The target was the circadian clock protein KaiB from Longimicrobium.

Target sequence: MHDSSGAAAPLRLRLYISGNAPNSLSAIRNLRVIAGEHLSGPYEIEVVDVVTDGVRAVHDRILVTPTLLLVDHPHVRVLGNLSDTARVLATILPHDQPHARS

Starting minibinder sequence: SLLEELKRALARYVELGKRRHETVNVRGEEPSPELERELFEAMVRFSDLAQRYVDMTGSVEMVDRLLAAHDAIDRNEFELTKGVFN

Folding the sequences together gives this model.
Amino acid sequence: MHDSSGAAAPLRLRLYISGNAPNSLSAIRNLRVIAGEHLSGPYEIEVVDVVTDGVRAVHDRILVTPTLLLVDHPHVRVLGNLSDTARVLATILPHDQPHARS
Amino acid sequence: SLLEELKRALARYVELGKRRHETVNVRGEEPSPELERELFEAMVRFSDLAQRYVDMTGSVEMVDRLLAAHDAIDRNEFELTKGVFN
């Protein structure tokens, strides 16, 4: 009896940014490229601007931007504009779940 | 003390931010790779000490103030970094 395929939980990535700062814009672009090119499982990217949503930044203890965190593992974070693809992948790829795709 | 380390880390981060601002926005030059590396390392050290200080004190208000200090440095608004610990 095989299990019914329910909706698999995606890898939930949250990127905290500060307005249109160049490092924030670079982080958005870099994250979208890295995730699209390297993740095999489902993922979601949520961009949170600390200028407009400071309460969430405080809740997640965001002290610098840009900061990438894994929503389901919020201690797993990458600081900066995410230009070092290998470092970003070393952090997020262990949480990629290719067999969770539906 | 952790607070004194954090104050020194913020001061160093501000100093390097000012150096980058002077290089790029006043002299119109490219910052050296070394300056970029030092600035990044100062940001990371500031973030680490700030996190440890917030965890130690339980101060939600300090999260907002320390993030605002980072934002000020990032925007070259260095006068706004004064008074964080008042």
């Amino acid at each position: 009896m095989h299990d019914s395929s329910g909706a698999a939980a995606p890898l939930r990535l949250r990127l905290y940014i500060s307005g249109n700062a160049p490092n924030s814009l670079s982080a958005i672009r870099n994250l979208r490229v890295i995730a699209g090119e390297h993740l095999s499982g489902p993922y979601e990217i949520e961009v949170v601007d600390v200028v407009t949503d400071g309460v969430r930044a405080v809740h997640d203890r965001i002290l610098v931007t840009p900061t990438l965190l894994l929503v389901d593992h919020p201690h797993v974070r990458v600081l900066g504009n995410l230009s070092d693809t290998a470092r970003v992948l070393a952090t997020i790829l262990p949480h990629d779940q290719p067999h969770a795709r539906s | 003390s952790l607070l004194e380390e954090l104050k020194r880390a913020l001061a160093r981060y501000v100093e390097l931010g000012k150096r980058r601002h002077e290089t790029v926005n006043v002299r119109g030059e490219e910052p050296s790779p070394e300056l970029e590396r030092e600035l990044f390392e100062a940001m990371v050290r500031f973030s680490d000490l700030a996190q440890r200080y917030v965890d130690m004190t339980g101060s939600v208000e300090m999260v907002d103030r320390l993030l605002a200090a980072h934002d000020a440095i990032d925007r070259n608004e260095f006068e706004l970094t004064k008074g964080v610990f008042n």

All structures and effects on binding described here were predicted computationally, and none was measured in an experiment.

The first trial, L67E, replaced a leucine on the binder's third helix that lay against target residues V50, L63 and V64. With this change, the binder was predicted to hold KaiB far less tightly than the starting design, which remained the reference. The variant could not be placed reliably on the target, probably because burying a charged carboxylate among these aliphatic side chains was too costly.

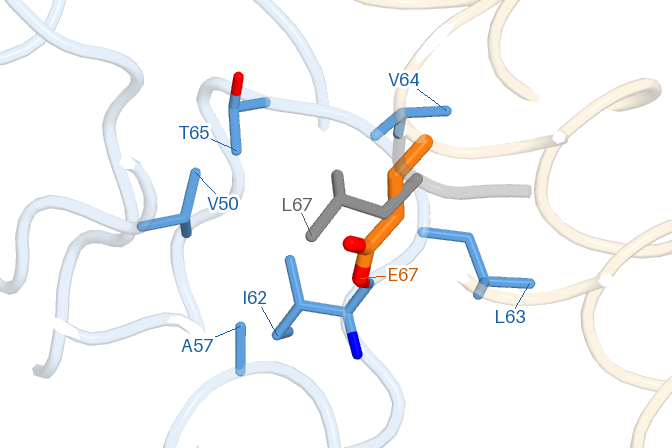
L67E beside target V50, L63 and V64, with the old side chain in gray, the new one in orange and target residues in blue. Only one of the repeated predictions is pictured each time, with dashes for its possible hydrogen bonds; a bond that most other predictions lack is treated as absent in the text.

In the second helix, F46R put arginine in place of a phenylalanine that rested on target V64. Predicted affinity stood far below that of the reference, and the change was dropped. No dependable binding arrangement emerged. A long, flexible, charged side chain was presumably a poor neighbour for the nonpolar valine.

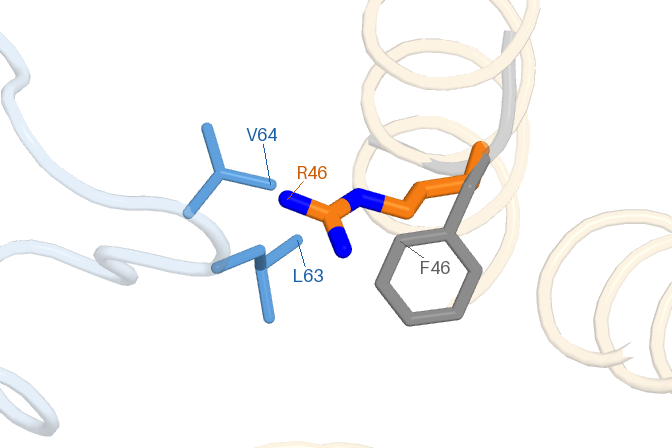
F46R overlaid on the reference pose, with target L63 and V64.

F40A removed a second-helix aromatic ring that only grazed target L79, G80 and R87. The computed outcome was a large loss of binding, so F40 was kept. The variant had no well-defined position on KaiB. Such light contacts did not explain the size of the effect, although the ring may have supported the binder's own fold.

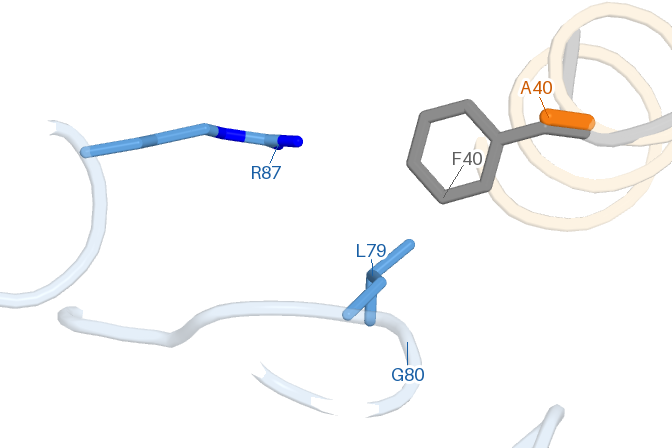
F40A overlaid on the reference pose, with target L79, G80 and R87.

D55E lengthened a second-helix aspartate that formed a salt bridge with target R61. Modelled engagement of the target was comparable to that of the reference, which was left unchanged. Glutamate made the same salt bridge, suggesting that the flexible arginine could meet a carboxylate at either distance.

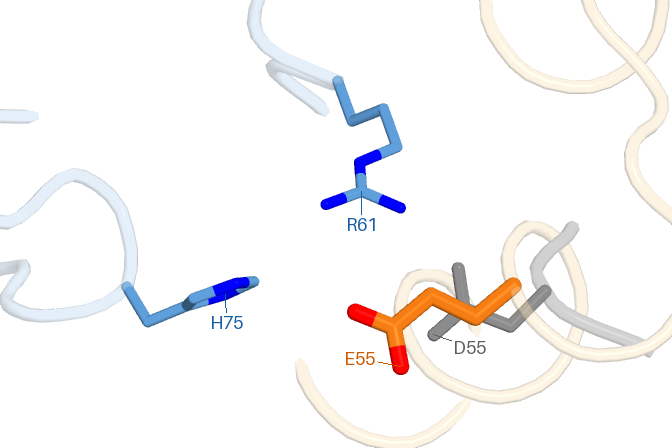
D55E with target R61 and H75.

The next trial, F46M, exchanged the binder phenylalanine beside target V64 for methionine. This variant was predicted to lose much of its affinity and was set aside. Its placement on the target was uncertain, leaving no contacts to explain the result. Nonpolar character alone was apparently insufficient here, and the flexibility of methionine may have counted against it.

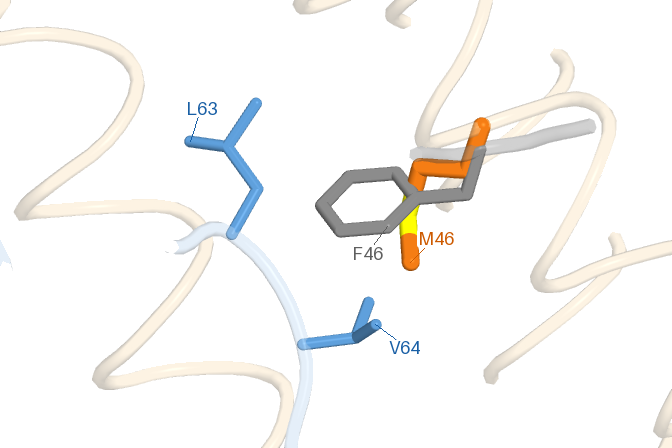
F46M overlaid on the reference pose, with target L63 and V64.

A50G removed a methyl group from the second helix where it met target L63. Predicted binding improved, and the variant became the reference. Glycine made only marginal contact with that leucine. Because glycine usually destabilizes a helix, the benefit may have been steric, with the vacated space letting the binder settle more comfortably around target L63.

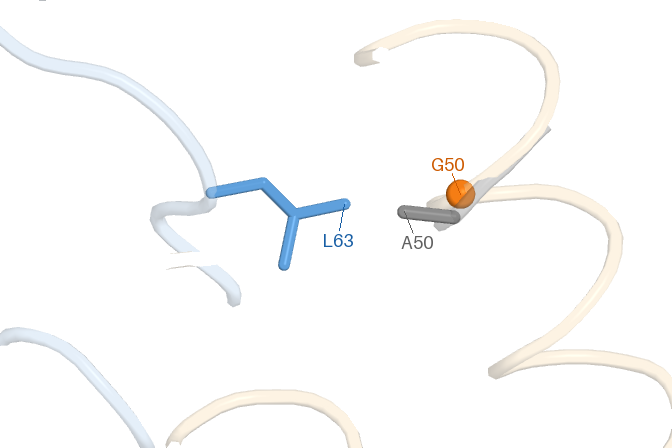
A50G beside target L63.

On this background, L66F enlarged a third-helix leucine that also bore on target L63. The binder appeared in the model to bind far less tightly, and L66 was retained. No trustworthy bound structure was obtained. The rigid ring probably crowded the space in which the two binder helices received the target leucine.

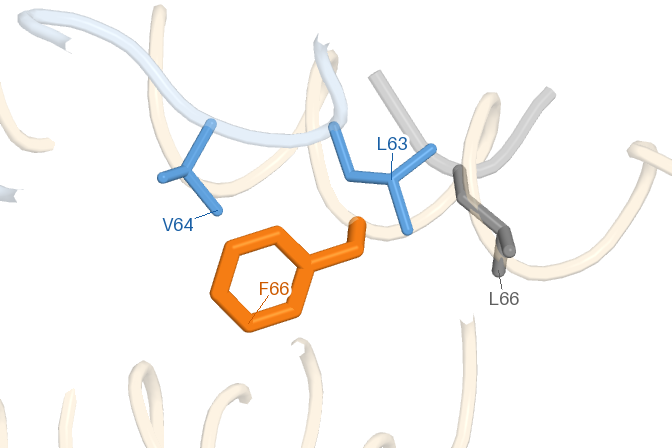
L66F overlaid on the reference pose, with target L63 and V64.

Q51F replaced a second-helix glutamine that hydrogen-bonded to the backbone of target R61 and leaned on target L63. Computed affinity fell below that of the reference, so glutamine stayed. Phenylalanine lay against R61 without the hydrogen bond, while binder V44 gained contact with target L79 and binder V63 lost contact with target R61. The new packing seemingly could not compensate for depriving a backbone group of its polar partner.

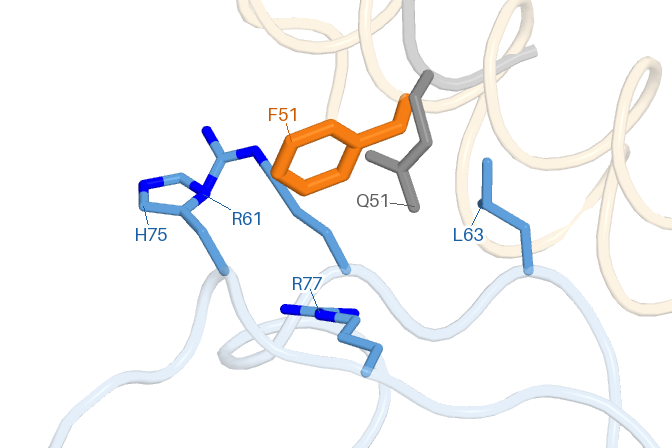
Q51F with target R61, L63, H75 and R77.

D74E added a methylene group to a third-helix aspartate that scarcely reached target A21 and N23. The prediction was a gain in binding, and A50G+D74E became the reference. Glutamate formed a hydrogen bond to target N23. Since the charge was unchanged, the benefit most likely came from the longer reach toward this part of KaiB.

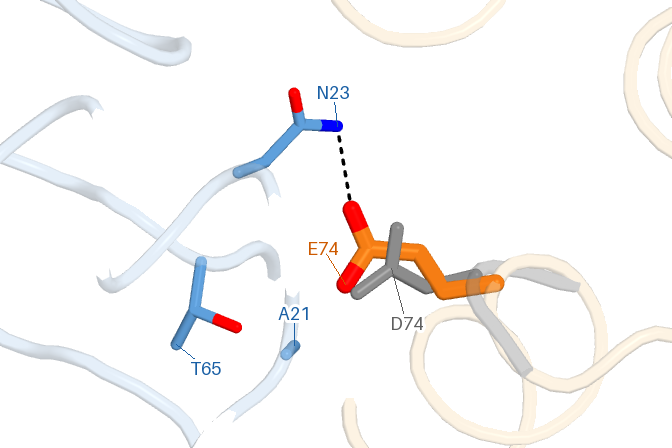
D74E with target A21, N23 and T65.

About one helical turn away, D71L substituted leucine for a binder aspartate that brushed target S18. Predicted engagement improved relative to the reference, and the change was carried forward with A50G+D74E. Leucine settled against target V50, while binder E74 traded its hydrogen bond to target N23 for one to S18 and came to rest on A21. Binder M43 lost contact with target L79, as did binder L67 with target V64. The gain could have reflected the new packing or the removal of a negative charge close to binder E74, which this trial alone could not distinguish.

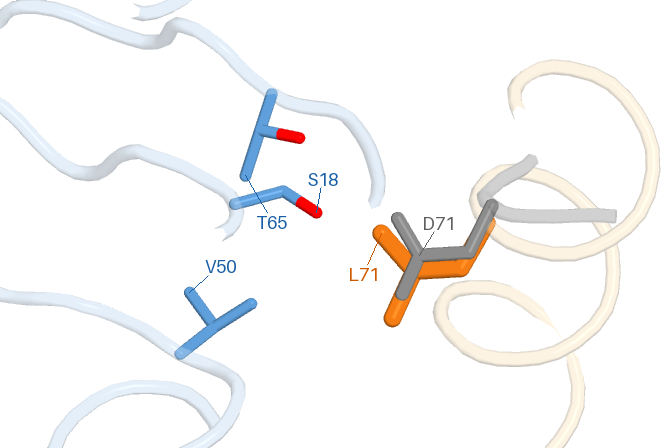
D71L with target S18, V50 and T65.

L71R then replaced the new leucine, which touched target V50, with arginine. The variant was expected to keep roughly the affinity of the reference, and leucine remained. Arginine took over the hydrogen bond to target S18 from binder E74, and binder L67 regained contact with target V64. This tolerance suggested that the preceding gain owed more to removing aspartate than to any special fit of leucine.

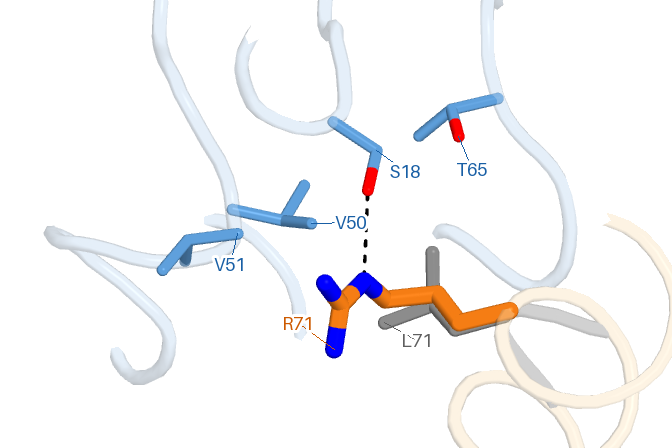
L71R with target S18, V50, V51 and T65.

V63I added a carbon to a third-helix valine nestled against target V58, R61 and L63. Modelled binding was impaired, and the change was not kept. Isoleucine touched the same target residues, but binder E74 lost its contact with target A21. The local contacts offered no explanation, though extra bulk in a snug site might have nudged the rest of the helix.

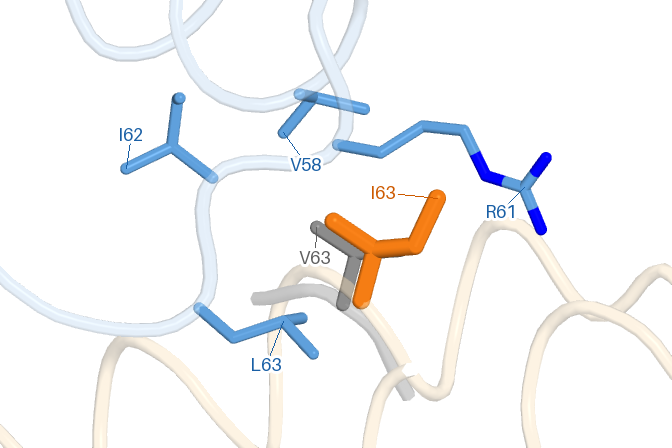
Binder change V63I with target V58, R61, I62 and L63.

L67W introduced tryptophan where the binder's leucine now contacted target V50 and L63. With it, the binder was predicted to bind much less tightly, and the reference stood. The indole reached target V50, L63 and V64, but binder L71 parted from target V50, and binder E74 from target S18 and A21. The large ring probably propped the neighbouring stretch of the third helix away from KaiB.

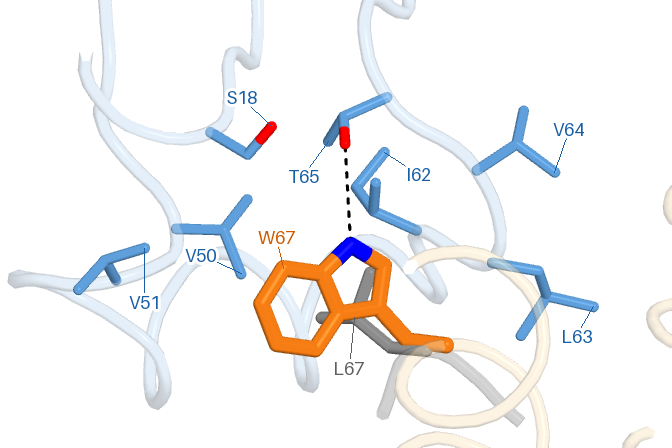
L67W with target S18, V50, L63 and V64.

L67S instead put a small polar residue in place of the same leucine beside target V50 and L63. Predicted affinity lay far below that of the reference, so leucine was again retained. Serine contacted only target L63, and packing was also lost between binder H70, L71 and E74 and their respective target partners T65, V50 and A21. Together with glutamate and tryptophan, this result implied that the site needed a nonpolar side chain of about leucine's size.

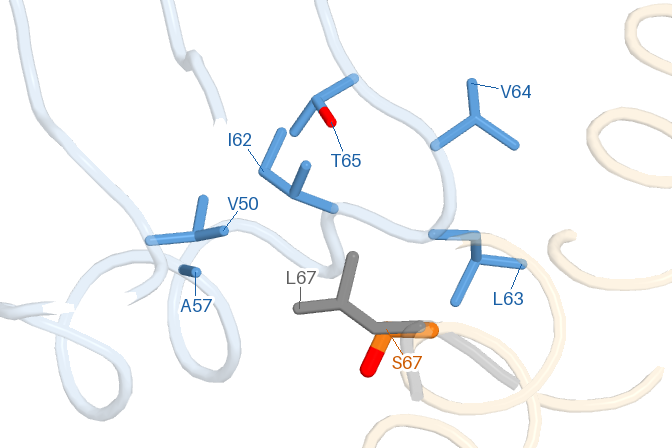
L67S with target V50, L63, V64 and T65.

M43F placed an aromatic ring at a second-helix position where methionine lay against target V64. The calculation indicated a large loss of binding, and M43 was kept. The binder shifted on the target, with phenylalanine meeting target L63 and T65 instead. The rigid ring apparently could not occupy the space to which methionine had adapted.

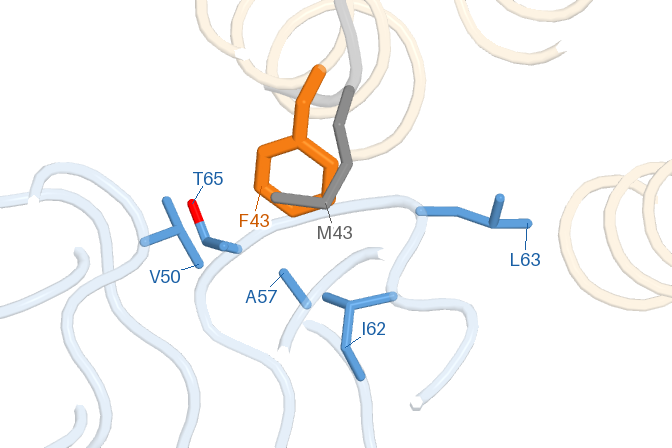
M43F with the earlier binder overlaid on the variant's pose, showing target V50, A57, I62, L63 and T65.

V54N exchanged a second-helix valine resting on target R61 for asparagine. Computed engagement was comparable to that of the reference, which stayed as it was. Asparagine only skimmed target R61 and L63, so the valine's closer contact probably contributed little.

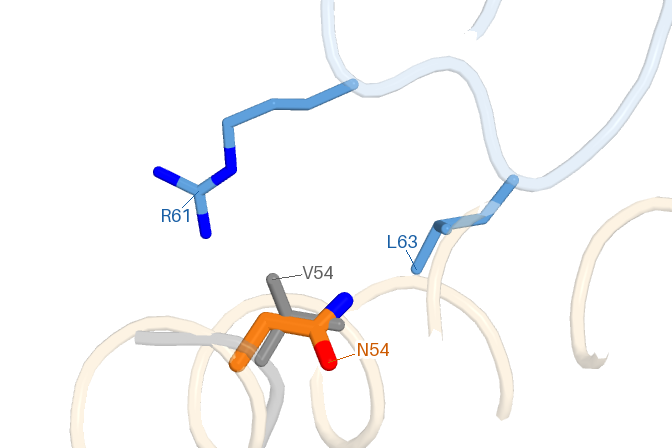
V54N with target R61 and L63.

L71Q put a neutral amide in place of the binder leucine next to target V50. The variant was predicted to retain about the same affinity and was not adopted. Like arginine, glutamine hydrogen-bonded to target S18 while binder E74 lost that bond. Similar outcomes for nonpolar, basic and neutral polar residues strengthened the inference that aspartate had been a liability here.

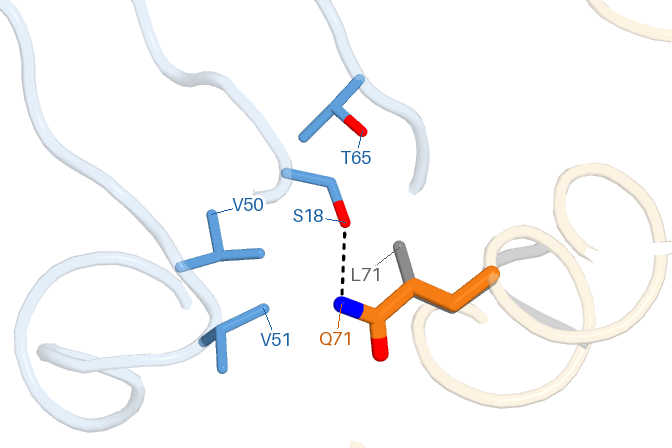
L71Q with target S18, V50, V51 and T65.

F46V replaced the binder phenylalanine on target V64 with a short, branched side chain. Predicted binding was preserved, and the reference kept F46. Valine made no consistent contact with the target, so the ring's contact seemed dispensable in this design. The earlier losses with arginine and methionine may therefore have arisen from their long, flexible side chains, although both were tested before A50G+D71L+D74E was in place.

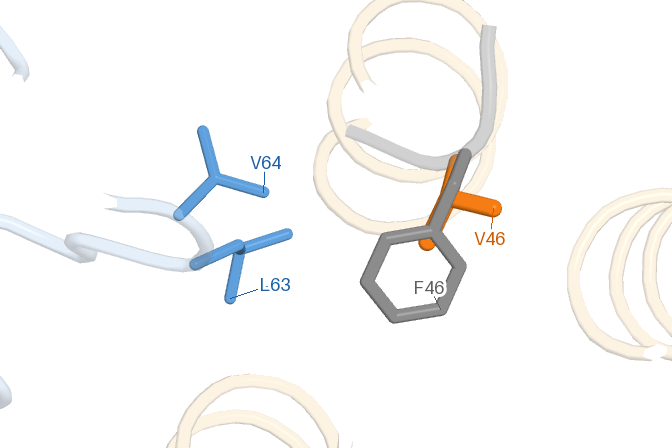
F46V with target L63 and V64.

D64V removed the charge of a third-helix aspartate in glancing contact with target V58. The binder appeared in the prediction to bind about as tightly as before, and the change was not carried forward. The new valine was equally marginal to target V58, suggesting that the position was too peripheral for added hydrophobicity to help.

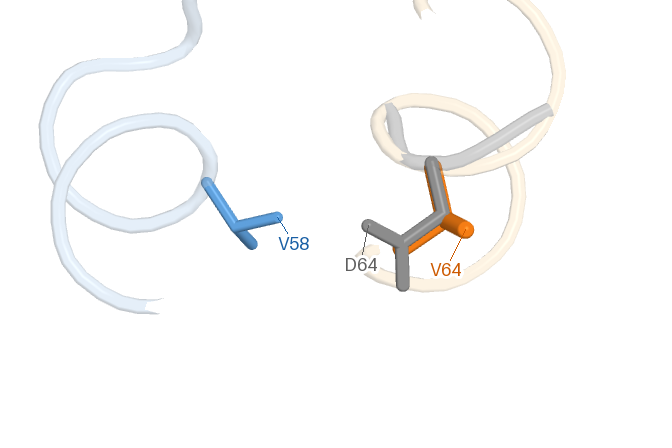
Binder change D64V beside target V58.

The best design overall was A50G+D71L+D74E, which had a confidently modelled interface and was predicted to bind far better than the starting design.

Final sequence: SLLEELKRALARYVELGKRRHETVNVRGEEPSPELERELFEAMVRFSDLGQRYVDMTGSVEMVDRLLAAHLAIERNEFELTKGVFN

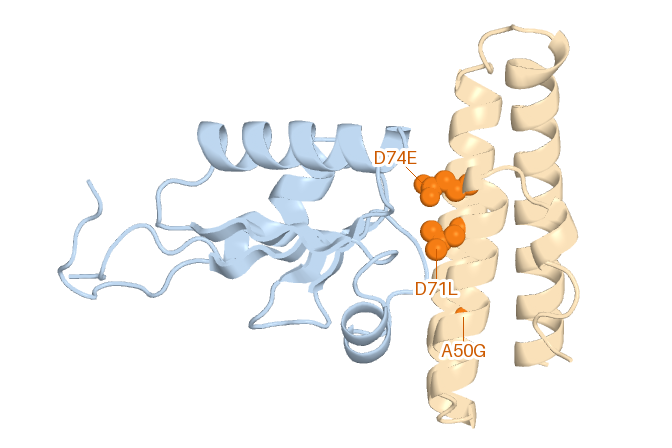
The final complex, with KaiB in pale blue, the binder in pale orange and the changes A50G+D71L+D74E as orange spheres.

Taken together, the predictions favored a binder whose second and third helices fitted closely around the KaiB loop from R61 to T65. Binder V63, L66 and L67 gathered around target L63, while binder M43, F46, S47 and H70 met target V64. The preferred side chains were nonpolar and closely matched in size: methionine at binder position 43, valine at 63 and leucine at 66 and 67, with glycine preferred to alanine at 50. Binder Q51 and H70 supplemented this packing with hydrogen bonds to the backbone of target R61 and T65, respectively, although H70 was never varied. Toward target S18 and A21, the predictions favored the reach of glutamate at binder position 74, and leucine, arginine or glutamine over aspartate at 71.

Binder positions 54, 55 and 64 tolerated the changes tried but offered no predicted gain. The changes to avoid, according to the models, were aromatic rings at binder positions 43, 51, 66 and 67, extra bulk at 63, acidic or small polar residues at 67, and probably long, flexible side chains at 46. The predictions also favored keeping binder F40, despite how little of the target it touched.